# Reshaping a minibinder against a Legionellaceae envelope stress protein

The surface covered by the binder was a long, mostly helical face of the envelope stress induced periplasmic protein from Legionellaceae, a stretch of nonpolar side chains bordered by lysines and arginines. The 75-residue minibinder laid its third helix along this face, with the other two helices reaching the edges. All structures and binding outcomes here came from computation, not measurement.

Target sequence: MKKLIWLATFTLAFILGQPSFASCDKDQKHCSTHQRLDKLATELELTPEQKEKIKTYKEQARASMKENYAQLRALRGQISALIKSDKIDEAKLDDLVAQVNKIKGAMLKSRIMIQHELYSLLTDKQKAKYQQLKQQWEDKHKD

Starting binder: SPESLEEIEDRVASALDNSGGDFSPDDLDFLQEKFDDAMDNPPDDDDDDEFDEMIDLFFFLLFLMIFAIISSPDN

Modelled complex:
């Protein structure tokens, strides 16, 4: 007599100590984005070397964003003064817009470069680990 | 603004706690747009904790986008 356990209509994966991707426990009052990043690092089994590279990327991004947002804040002040004027000087407006666009363009390029570095940092096994977690979640929520 | 960043964090947190982190490409585009909008009014103070939360959110969104790219079909 063969025992075949029929699968229920929803797959309860008793995940072997592997919770949902980057999730926190419900009722946890201080599940910050920092904690979610740490949980992601754990779920992907990042090496200490990979974690150090990510830390370096974060430190570089922090410095660059502080500089860029300080410049954007100063430009916002000049744009506000221009908006309050009796007549907009279009030459000044064009100059301010060009400066804003230059900064935003540099920020976009930096974001894409960091995405490339993070993508390249992950091993094929780690990329497959994410796809497995995502597939398990999709199976749980499929009707 | 700081209120807008908190809203983005709350939406990401809710989705992760209820859905396990499965974001559609449209969800990620929306969250990126909200992050960019929030950064139009960045924190004025030298509040290292708030800025560090912003950086962590930025990197978390980058990882979500990378995984959407990995999961994209060739079609």
């Amino acid at each position: 007599m063969k025992k075949l356990i029929w699968l229920a209509t929803f797959t309860l994966a008793f995940i072997l100590g592997q919770p949902s991707f980057a999730s926190c426990d419900k009722d946890q009052k201080h599940c910050s984005t920092h904690q979610r990043l740490d949980k992601l690092a754990t779920e992907l089994e990042l090496t200490p070397e990979q974690k150090e590279k990510i830390k370096t990327y974060k430190e570089q991004a922090r410095a660059s964003m502080k500089e860029n947002y300080a410049q954007l804040r100063a430009l916002r002040g000049q744009i506000s003064a221009l908006i309050k004027s009796d007549k907009i000087d279009e030459a000044k407006l064009d100059d301010l817009v060009a400066q804003v666009n230059k900064i935003k363009g540099a920020m976009l390029k930096s974001r894409i470069m960091i995405q490339h570095e993070l993508y390249s940092l992950l091993t094929d096994k780690q990329k497959a680990k994410y796809q497995q977690l995502k597939q398990q979640w999709e199976d749980k929520h499929k009707d | 603004s700081p209120e807008s960043l908190e809203e983005i964090e709350d939406r990401v947190a809710s989705a992760l706690d209820n859905s396990g982190g499965d974001f559609s490409p449209d969800d990620l585009d929306f969250l990126q747009e909200k992050f960019d909008d929030a950064m139009d009014n960045p924190p004025d103070d030298d509040d290292d904790d708030e800025f560090d939360e912003m950086i962590d959110l930025f990197f978390f969104l980058l990882f979500l986008m990378i995984f959407a790219i990995i999961s994209s079909p060739d079609n």

Each design was compared with the working design, the best up to that point. Swapped residues are always the binder's, and the residues they contact are the target's.

## Phe51→Ile and Phe60→Asn

In the third helix, Phe51 lay against Arg62, Met65 and Lys66, and Phe60 against Ala22, Thr33, Arg36 and Leu37. According to the structural model, these swaps decreased binding. The binder shifted, Ile51 keeping only Lys66 and Asn60 only Leu37. The smaller side chains probably could not replace the rings' broad surfaces.

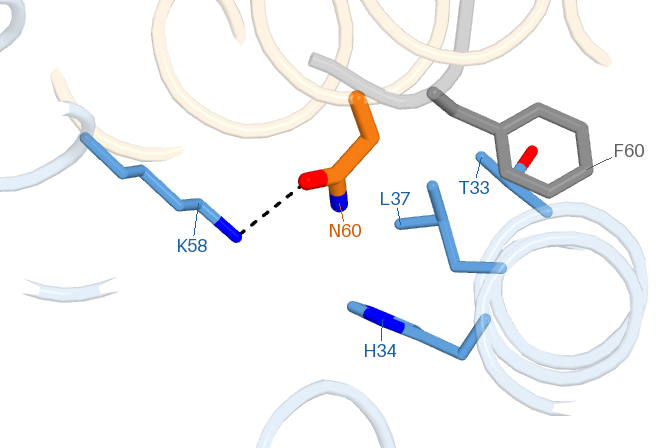
Phe60→Asn near Thr33 and Leu37, with the old binder overlaid on the new pose (old side chain gray, new orange, target residues blue). Here and below, any dashes link polar atoms that lie close in one sampled model; some don't hold up in repeat predictions, and the text doesn't count them.

## Asp17→His and Gln32→Lys

Asp17, in the first helix, hydrogen-bonded to the Cys24 backbone and paired with Arg36; Gln32, in the second, rested on Arg111. The swaps weakened predicted binding. The pose moved, His17 only grazed Lys26, and Lys32 found no stable partner. Removing an acid and adding a base likely suited this positive rim poorly.

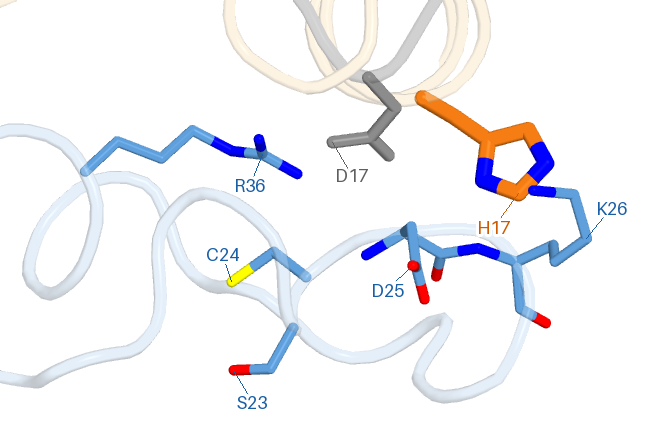
Asp17→His near Cys24, Lys26 and Arg36.

## Glu9→Arg and Phe35→Ala

Glu9 hydrogen-bonded to Thr33, while Phe35 brushed Tyr69. The variant's modelled engagement with the target faded. Arg9 kept the hydrogen bond in a shifted pose but sat near Arg36, suggesting repulsion. Ala35 made only glancing contacts, and losing the ring may also have mattered.

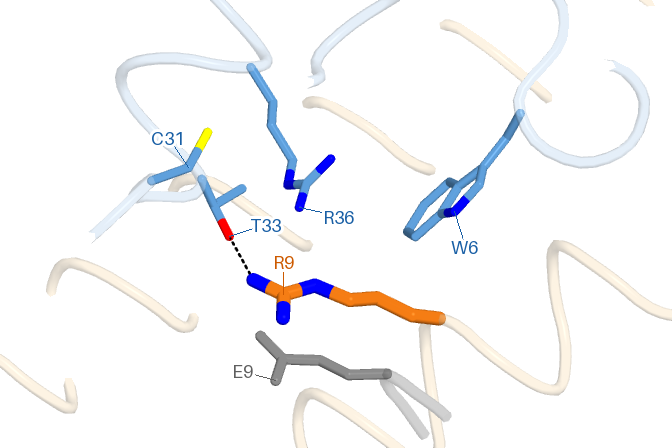
Glu9→Arg near Thr33 and Arg36, with the old binder overlaid.

## Asp40→Glu and Asp74→Asn

Asp40, in the second helix, formed a salt bridge with Lys104 and a backbone hydrogen bond with Arg76; Asp74 had no lasting contact. The computed effect on binding was favorable, and this became the working design. Glu40 gave up the salt bridge but kept the hydrogen bond and leaned on Tyr69. Its extra reach may have helped, though Asn74, still free, could also have contributed.

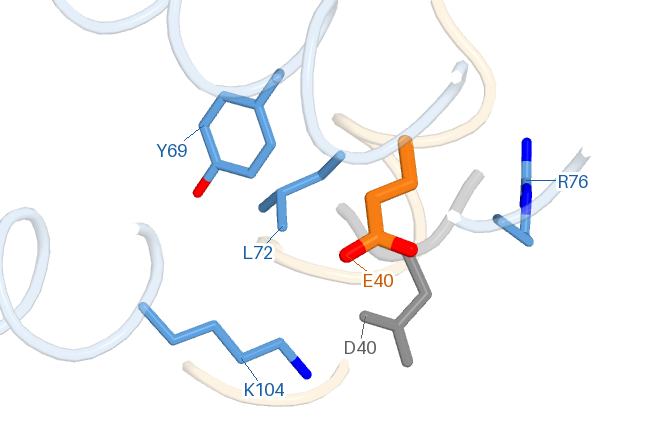
Asp40→Glu among Tyr69, Arg76 and Lys104.

## Asp36→Asn, Leu57→Ala and Ile70→Tyr

Asp36 hydrogen-bonded to Tyr69, Leu57 touched Thr33, and Ile70 lay on Tyr119 and Lys127. The prediction here was that binding went down. Ala57 and Tyr70 kept their partners, the tyrosine adding Ala128, but Asn36 let go of Tyr69. That lost hydrogen bond was a plausible cause.

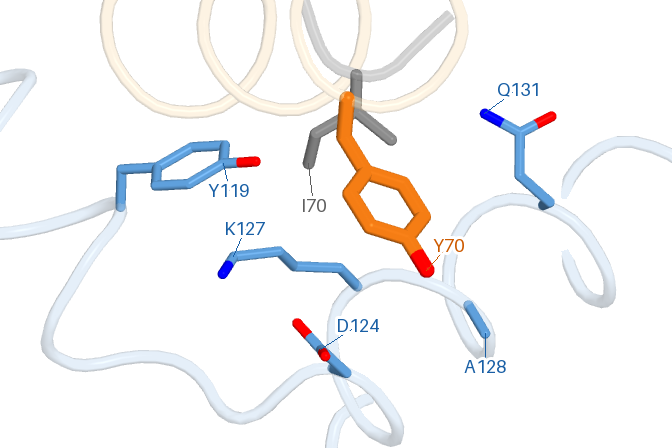
Ile70→Tyr near Tyr119, Lys127 and Ala128.

## Phe35→Tyr and Phe63→Tyr

Phe35 now rested on Met65, and Phe63 sat among Leu37, Leu40 and Leu118. Introduced into the binder, the tyrosines severely compromised predicted affinity. The pose changed and Tyr35 drew back from Met65, while Tyr63 stayed among the leucines. Burying a hydroxyl there without a hydrogen-bond partner was probably costly, although neither swap was tried alone.

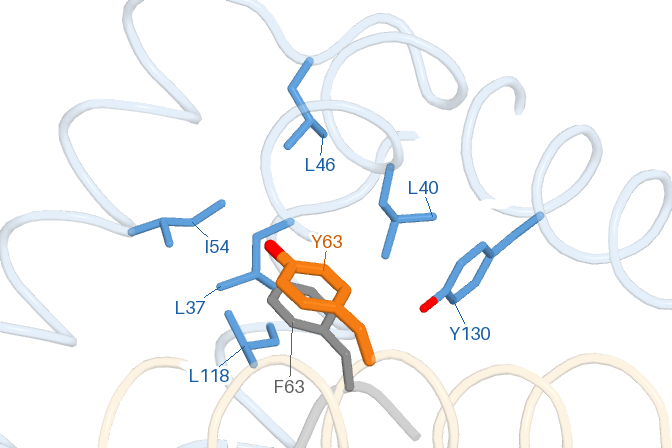
Phe63→Tyr among Leu37, Leu40 and Leu118.

## Asn41→His and Ile55→Val

Asn41 skimmed Arg76, and Ile55 contacted Lys58, Arg62 and Met65. In the model, the swaps left binding essentially unaffected, and neither was kept. His41 settled against Arg76, while the shorter Val55 lost Lys58. The changes may have been minor or may have cancelled.

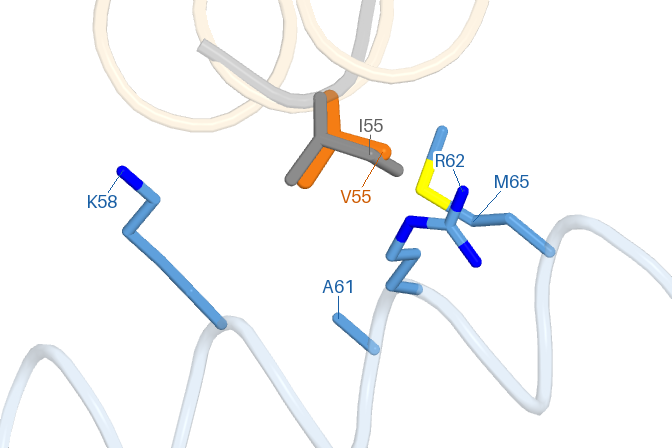
Ile55→Val beside Lys58, Arg62 and Met65.

## Asp22→Ser and Phe63→Trp

Asp22, in a loop, paired with Lys134, and Phe63 occupied the leucine pocket. These swaps had little effect on predicted binding and were set aside. Ser22 lost the salt bridge; Trp63 left Leu37 but reached Ile54 and Leu122. The pocket apparently had room for a larger, mostly nonpolar ring.

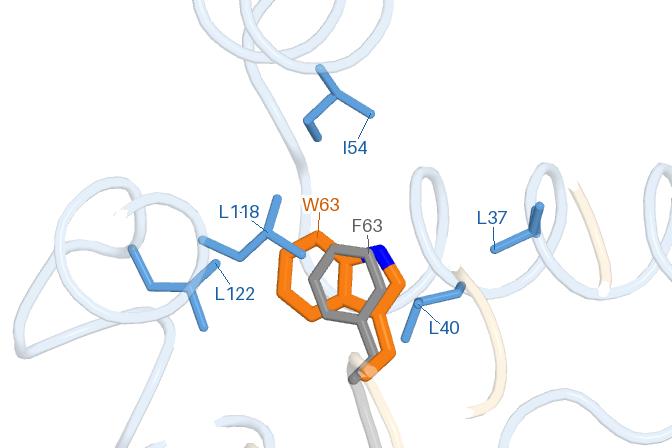
Phe63→Trp among Leu40, Ile54, Leu118 and Leu122.

## Ile55→Val and Leu57→Gln

Ile55 lay across Lys58, Arg62 and Met65, with Leu57 against Thr33. This variant's engagement was expected to weaken. Val55 kept those neighbors, but Gln57 hardly reached Thr33, and the binder shifted, losing first-helix contacts. Since valine had been tolerated earlier, the polar glutamine was the likelier cause.

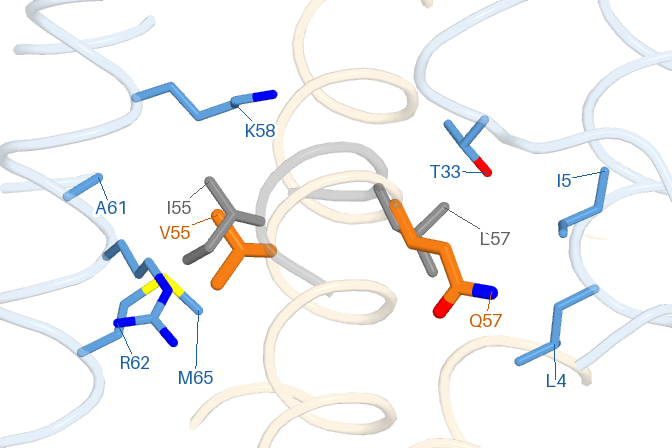
Ile55→Val and Leu57→Gln near Thr33, Lys58, Arg62 and Met65.

## Leu57→Lys and Phe60→His

Both old residues touched Thr33, and Phe60 also covered Ala22, Arg36 and Leu37. The computed effect was strongly unfavorable. In an altered pose both left Thr33, Lys57 brushing Leu7 and His60 meeting Thr11 and Leu37. Together with the earlier swaps at these positions, this suggested that the patch preferred large nonpolar side chains.

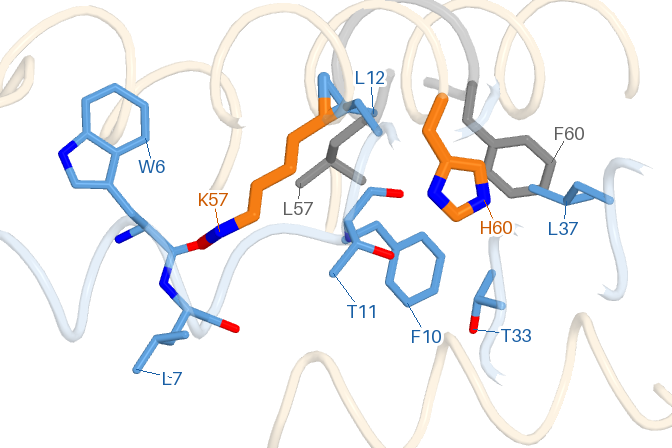
Phe60→His and Leu57→Lys near Leu7, Thr11, Thr33 and Leu37.

## Phe59→Trp and Phe67→Ile

Phe59 nestled among Tyr57, Lys58, Ala61, Ile114 and Leu118, and Phe67 among Phe21, Leu40, Leu44, Leu122 and Tyr130. Predicted binding was down. Trp59 lost Ala61, and Ile67 held only Leu40 and Tyr130. Isoleucine probably underfilled its site, and tryptophan may have fitted less snugly.

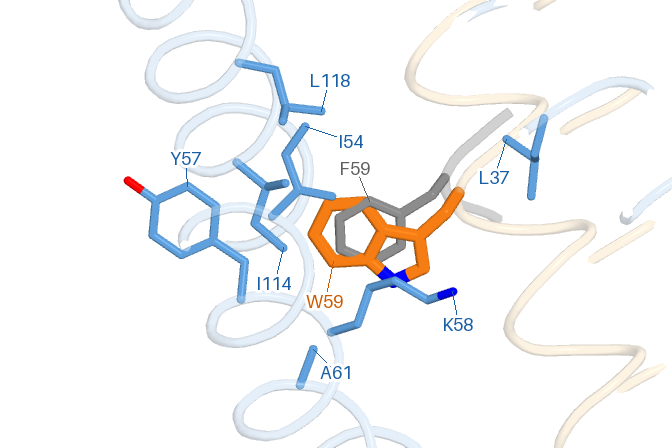
Phe59→Trp among Tyr57, Lys58, Ala61, Ile114 and Leu118.

## Glu40→Met and Asp52→Tyr

Glu40 contacted Tyr69 and Arg76, while Asp52 formed a salt bridge with Arg62. With these swaps, predicted affinity was roughly conserved, and the working design stood. Met40 spread onto Leu72 and Arg73, and Tyr52 packed against Arg62 with a hydrogen bond. Added packing perhaps offset the loss of Arg62's salt bridges to the binder's Asp52 and Asp48.

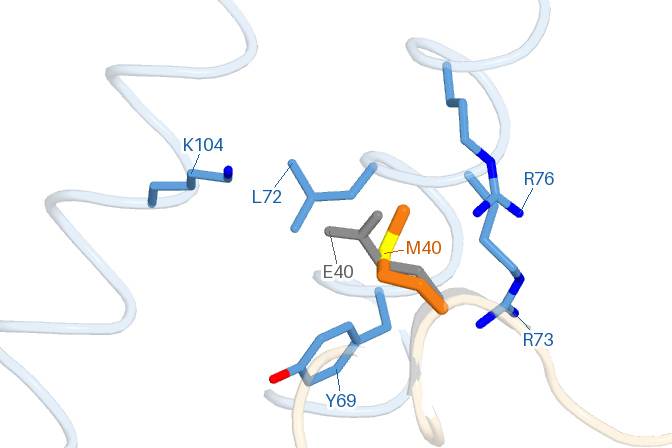
Glu40→Met among Tyr69, Leu72, Arg73 and Arg76.

## Gly21→Pro and Asn41→His

Gly21, in the loop after the first helix, just grazed Tyr130, as Asn41 did Arg76. According to the model, the pair increased binding, and both swaps were carried forward. Pro21 tucked against the target's Phe21, Lys134 and Trp137, its backbone hydrogen-bonding to Tyr130. His41 remained marginal, so proline probably mattered more, by supplying nonpolar surface and stiffening the loop.

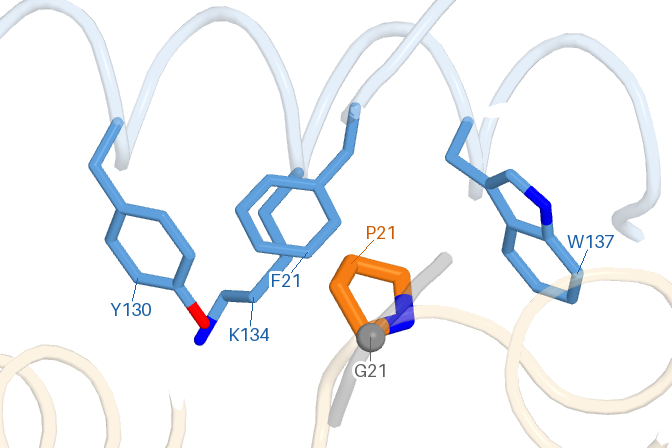
Gly21→Pro among the target's Phe21, Tyr130, Lys134 and Trp137.

## Glu9→Asp and Ala13→Gln

Glu9 hydrogen-bonded to Thr33, and Ala13 lightly touched Arg36. The swaps made no appreciable difference to computed binding and were not retained. Asp9 paired with Arg36, and Gln13 hydrogen-bonded to Ser23, Cys24 and Arg36. However, the binder's Leu16 lost its packing, so the first helix seemed merely to trade contacts.

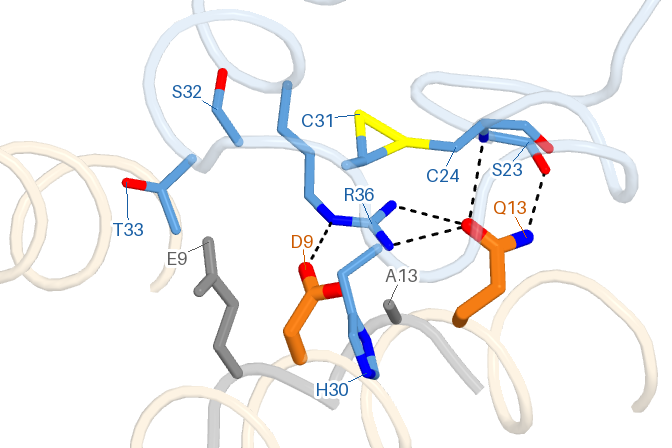
Glu9→Asp and Ala13→Gln near Ser23, Cys24, Thr33 and Arg36.

## Asp36→Phe and Asp45→Ser

Asp36 held its hydrogen bond to Tyr69, while Asp45 lay in a loop without a steady partner. The variant's predicted engagement declined. Phe36 turned to Arg111, Ser45 stayed free, and some first-helix contacts disappeared. Packing on the arginine apparently could not make up for the bond to Tyr69.

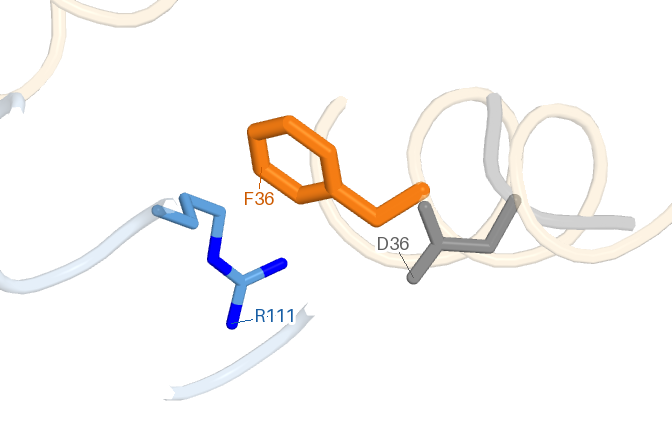
Asp36→Phe beside Arg111, with the old binder overlaid.

## Leu64→Val, Ile70→Val and Ser71→Glu

Late in the third helix, Leu64 touched Phe21, Ile70 lay on Tyr119 and Lys127, and Ser71 hydrogen-bonded to Gln131. The modelled effect was markedly unfavorable. Glu71 gained a salt bridge to Lys134 and Val70 kept its neighbors, but both Val64 and the binder's Phe67 lost the target's Phe21. The valines, smaller and less suited to helices, may have loosened this end.

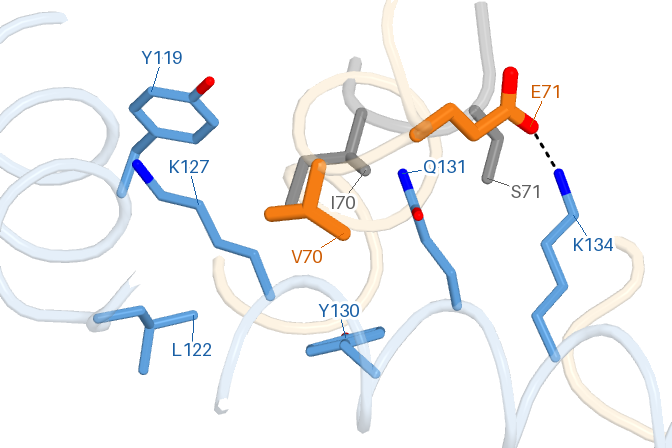
Ile70→Val and Ser71→Glu near Tyr119, Lys127, Gln131 and Lys134.

## Pro42→Glu, Ile55→Val and Ser71→Asp

Pro42 had no stable contact, Ile55 met Lys58, Arg62 and Met65, and Ser71 bonded to Gln131. Predicted binding was up, making this the working design. Glu42's backbone hydrogen-bonded to Arg73, which also paired with the binder's Asp44. Asp71 engaged Tyr130 and Lys134, while Val55 lost Lys58. The new polar links were the likeliest source of the gain, though Glu71 had shown that bridging to Lys134 was no guarantee.

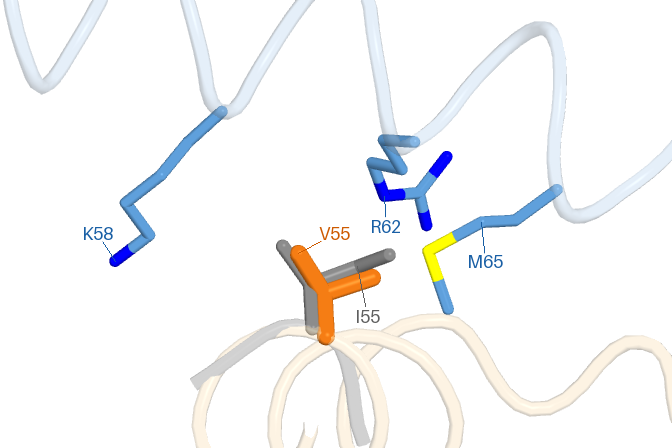
Ile55→Val with Lys58, Arg62 and Met65.

## Asp17→Gln, Asp44→His and Val55→Arg

Asp17 engaged Cys24 and Arg36, Asp44 paired with Arg73, and Val55 sat on Arg62 and Met65. Together, the swaps sharply reduced predicted affinity. The binder could not be placed reliably, so its new contacts were unknown. Removing acids and pointing an arginine toward Arg62 plausibly spoiled the charge match.

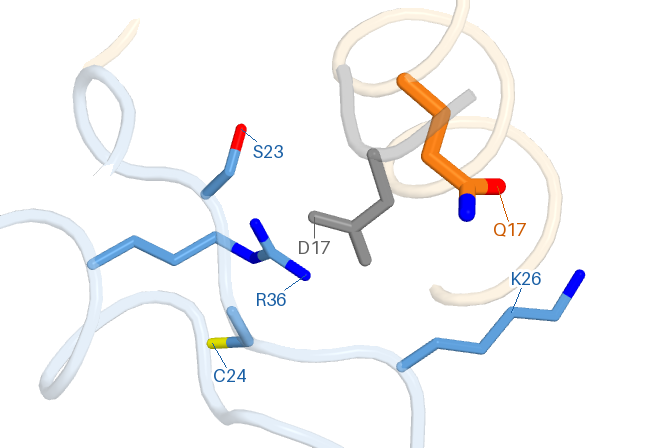
Asp17→Gln near Cys24 and Arg36, with the variant laid onto the earlier pose.

## Phe23→Leu and Asp36→Glu

Phe23 had no steady target contact, and Asp36 packed and hydrogen-bonded against Tyr69. In the model, these swaps decreased binding. Leu23 stayed clear of the target, Glu36 left Tyr69 for a salt bridge with Arg111, and the binder's Asp17 lost its bonds. Every replacement for Asp36 had forfeited Tyr69, suggesting that both its length and its charge mattered.

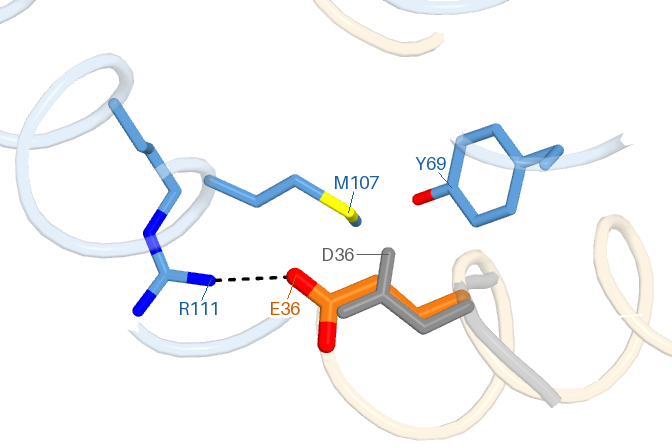
Asp36→Glu near Tyr69 and Arg111.

## The final design

The best design carried Gly21→Pro, Asp40→Glu, Asn41→His, Pro42→Glu, Ile55→Val, Ser71→Asp and Asp74→Asn. It had a confidently modelled interface and far better predicted binding than the start.

Final binder: SPESLEEIEDRVASALDNSGPDFSPDDLDFLQEKFDDAMEHEPDDDDDDEFDEMVDLFFFLLFLMIFAIIDSPNN

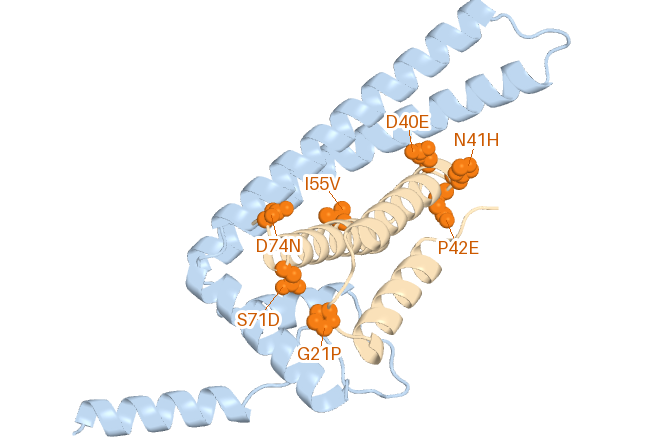
The final complex, target pale blue and binder pale orange, with side chains that differ from the start as orange spheres.

## What this target wants from a binder

The predictions favored a nonpolar third helix, with the binder's Phe51, Phe59, Phe60, Phe63 and Phe67 carrying the interface alongside Leu62, Ile66 and Ile70. Leucine was preferred at binder positions 57 and 64, while 55 accepted valine and 63 tolerated tryptophan.

Around that core, they favored binder acids facing target bases: Asp17 with Arg36, Glu40 with Lys104, Asp44 with Arg73, Asp48 and Asp52 with Arg62, and Asp71 with Lys134. They also favored the binder's Pro21 against the target's Trp137, and its short Asp36 against Tyr69.

They argued against shrinking the core side chains, burying polar groups among the target's leucines, and bringing positive charge to its basic rim. Because swaps came in groups, these preferences remained inferences, and extra contacts alone did not ensure better predicted binding.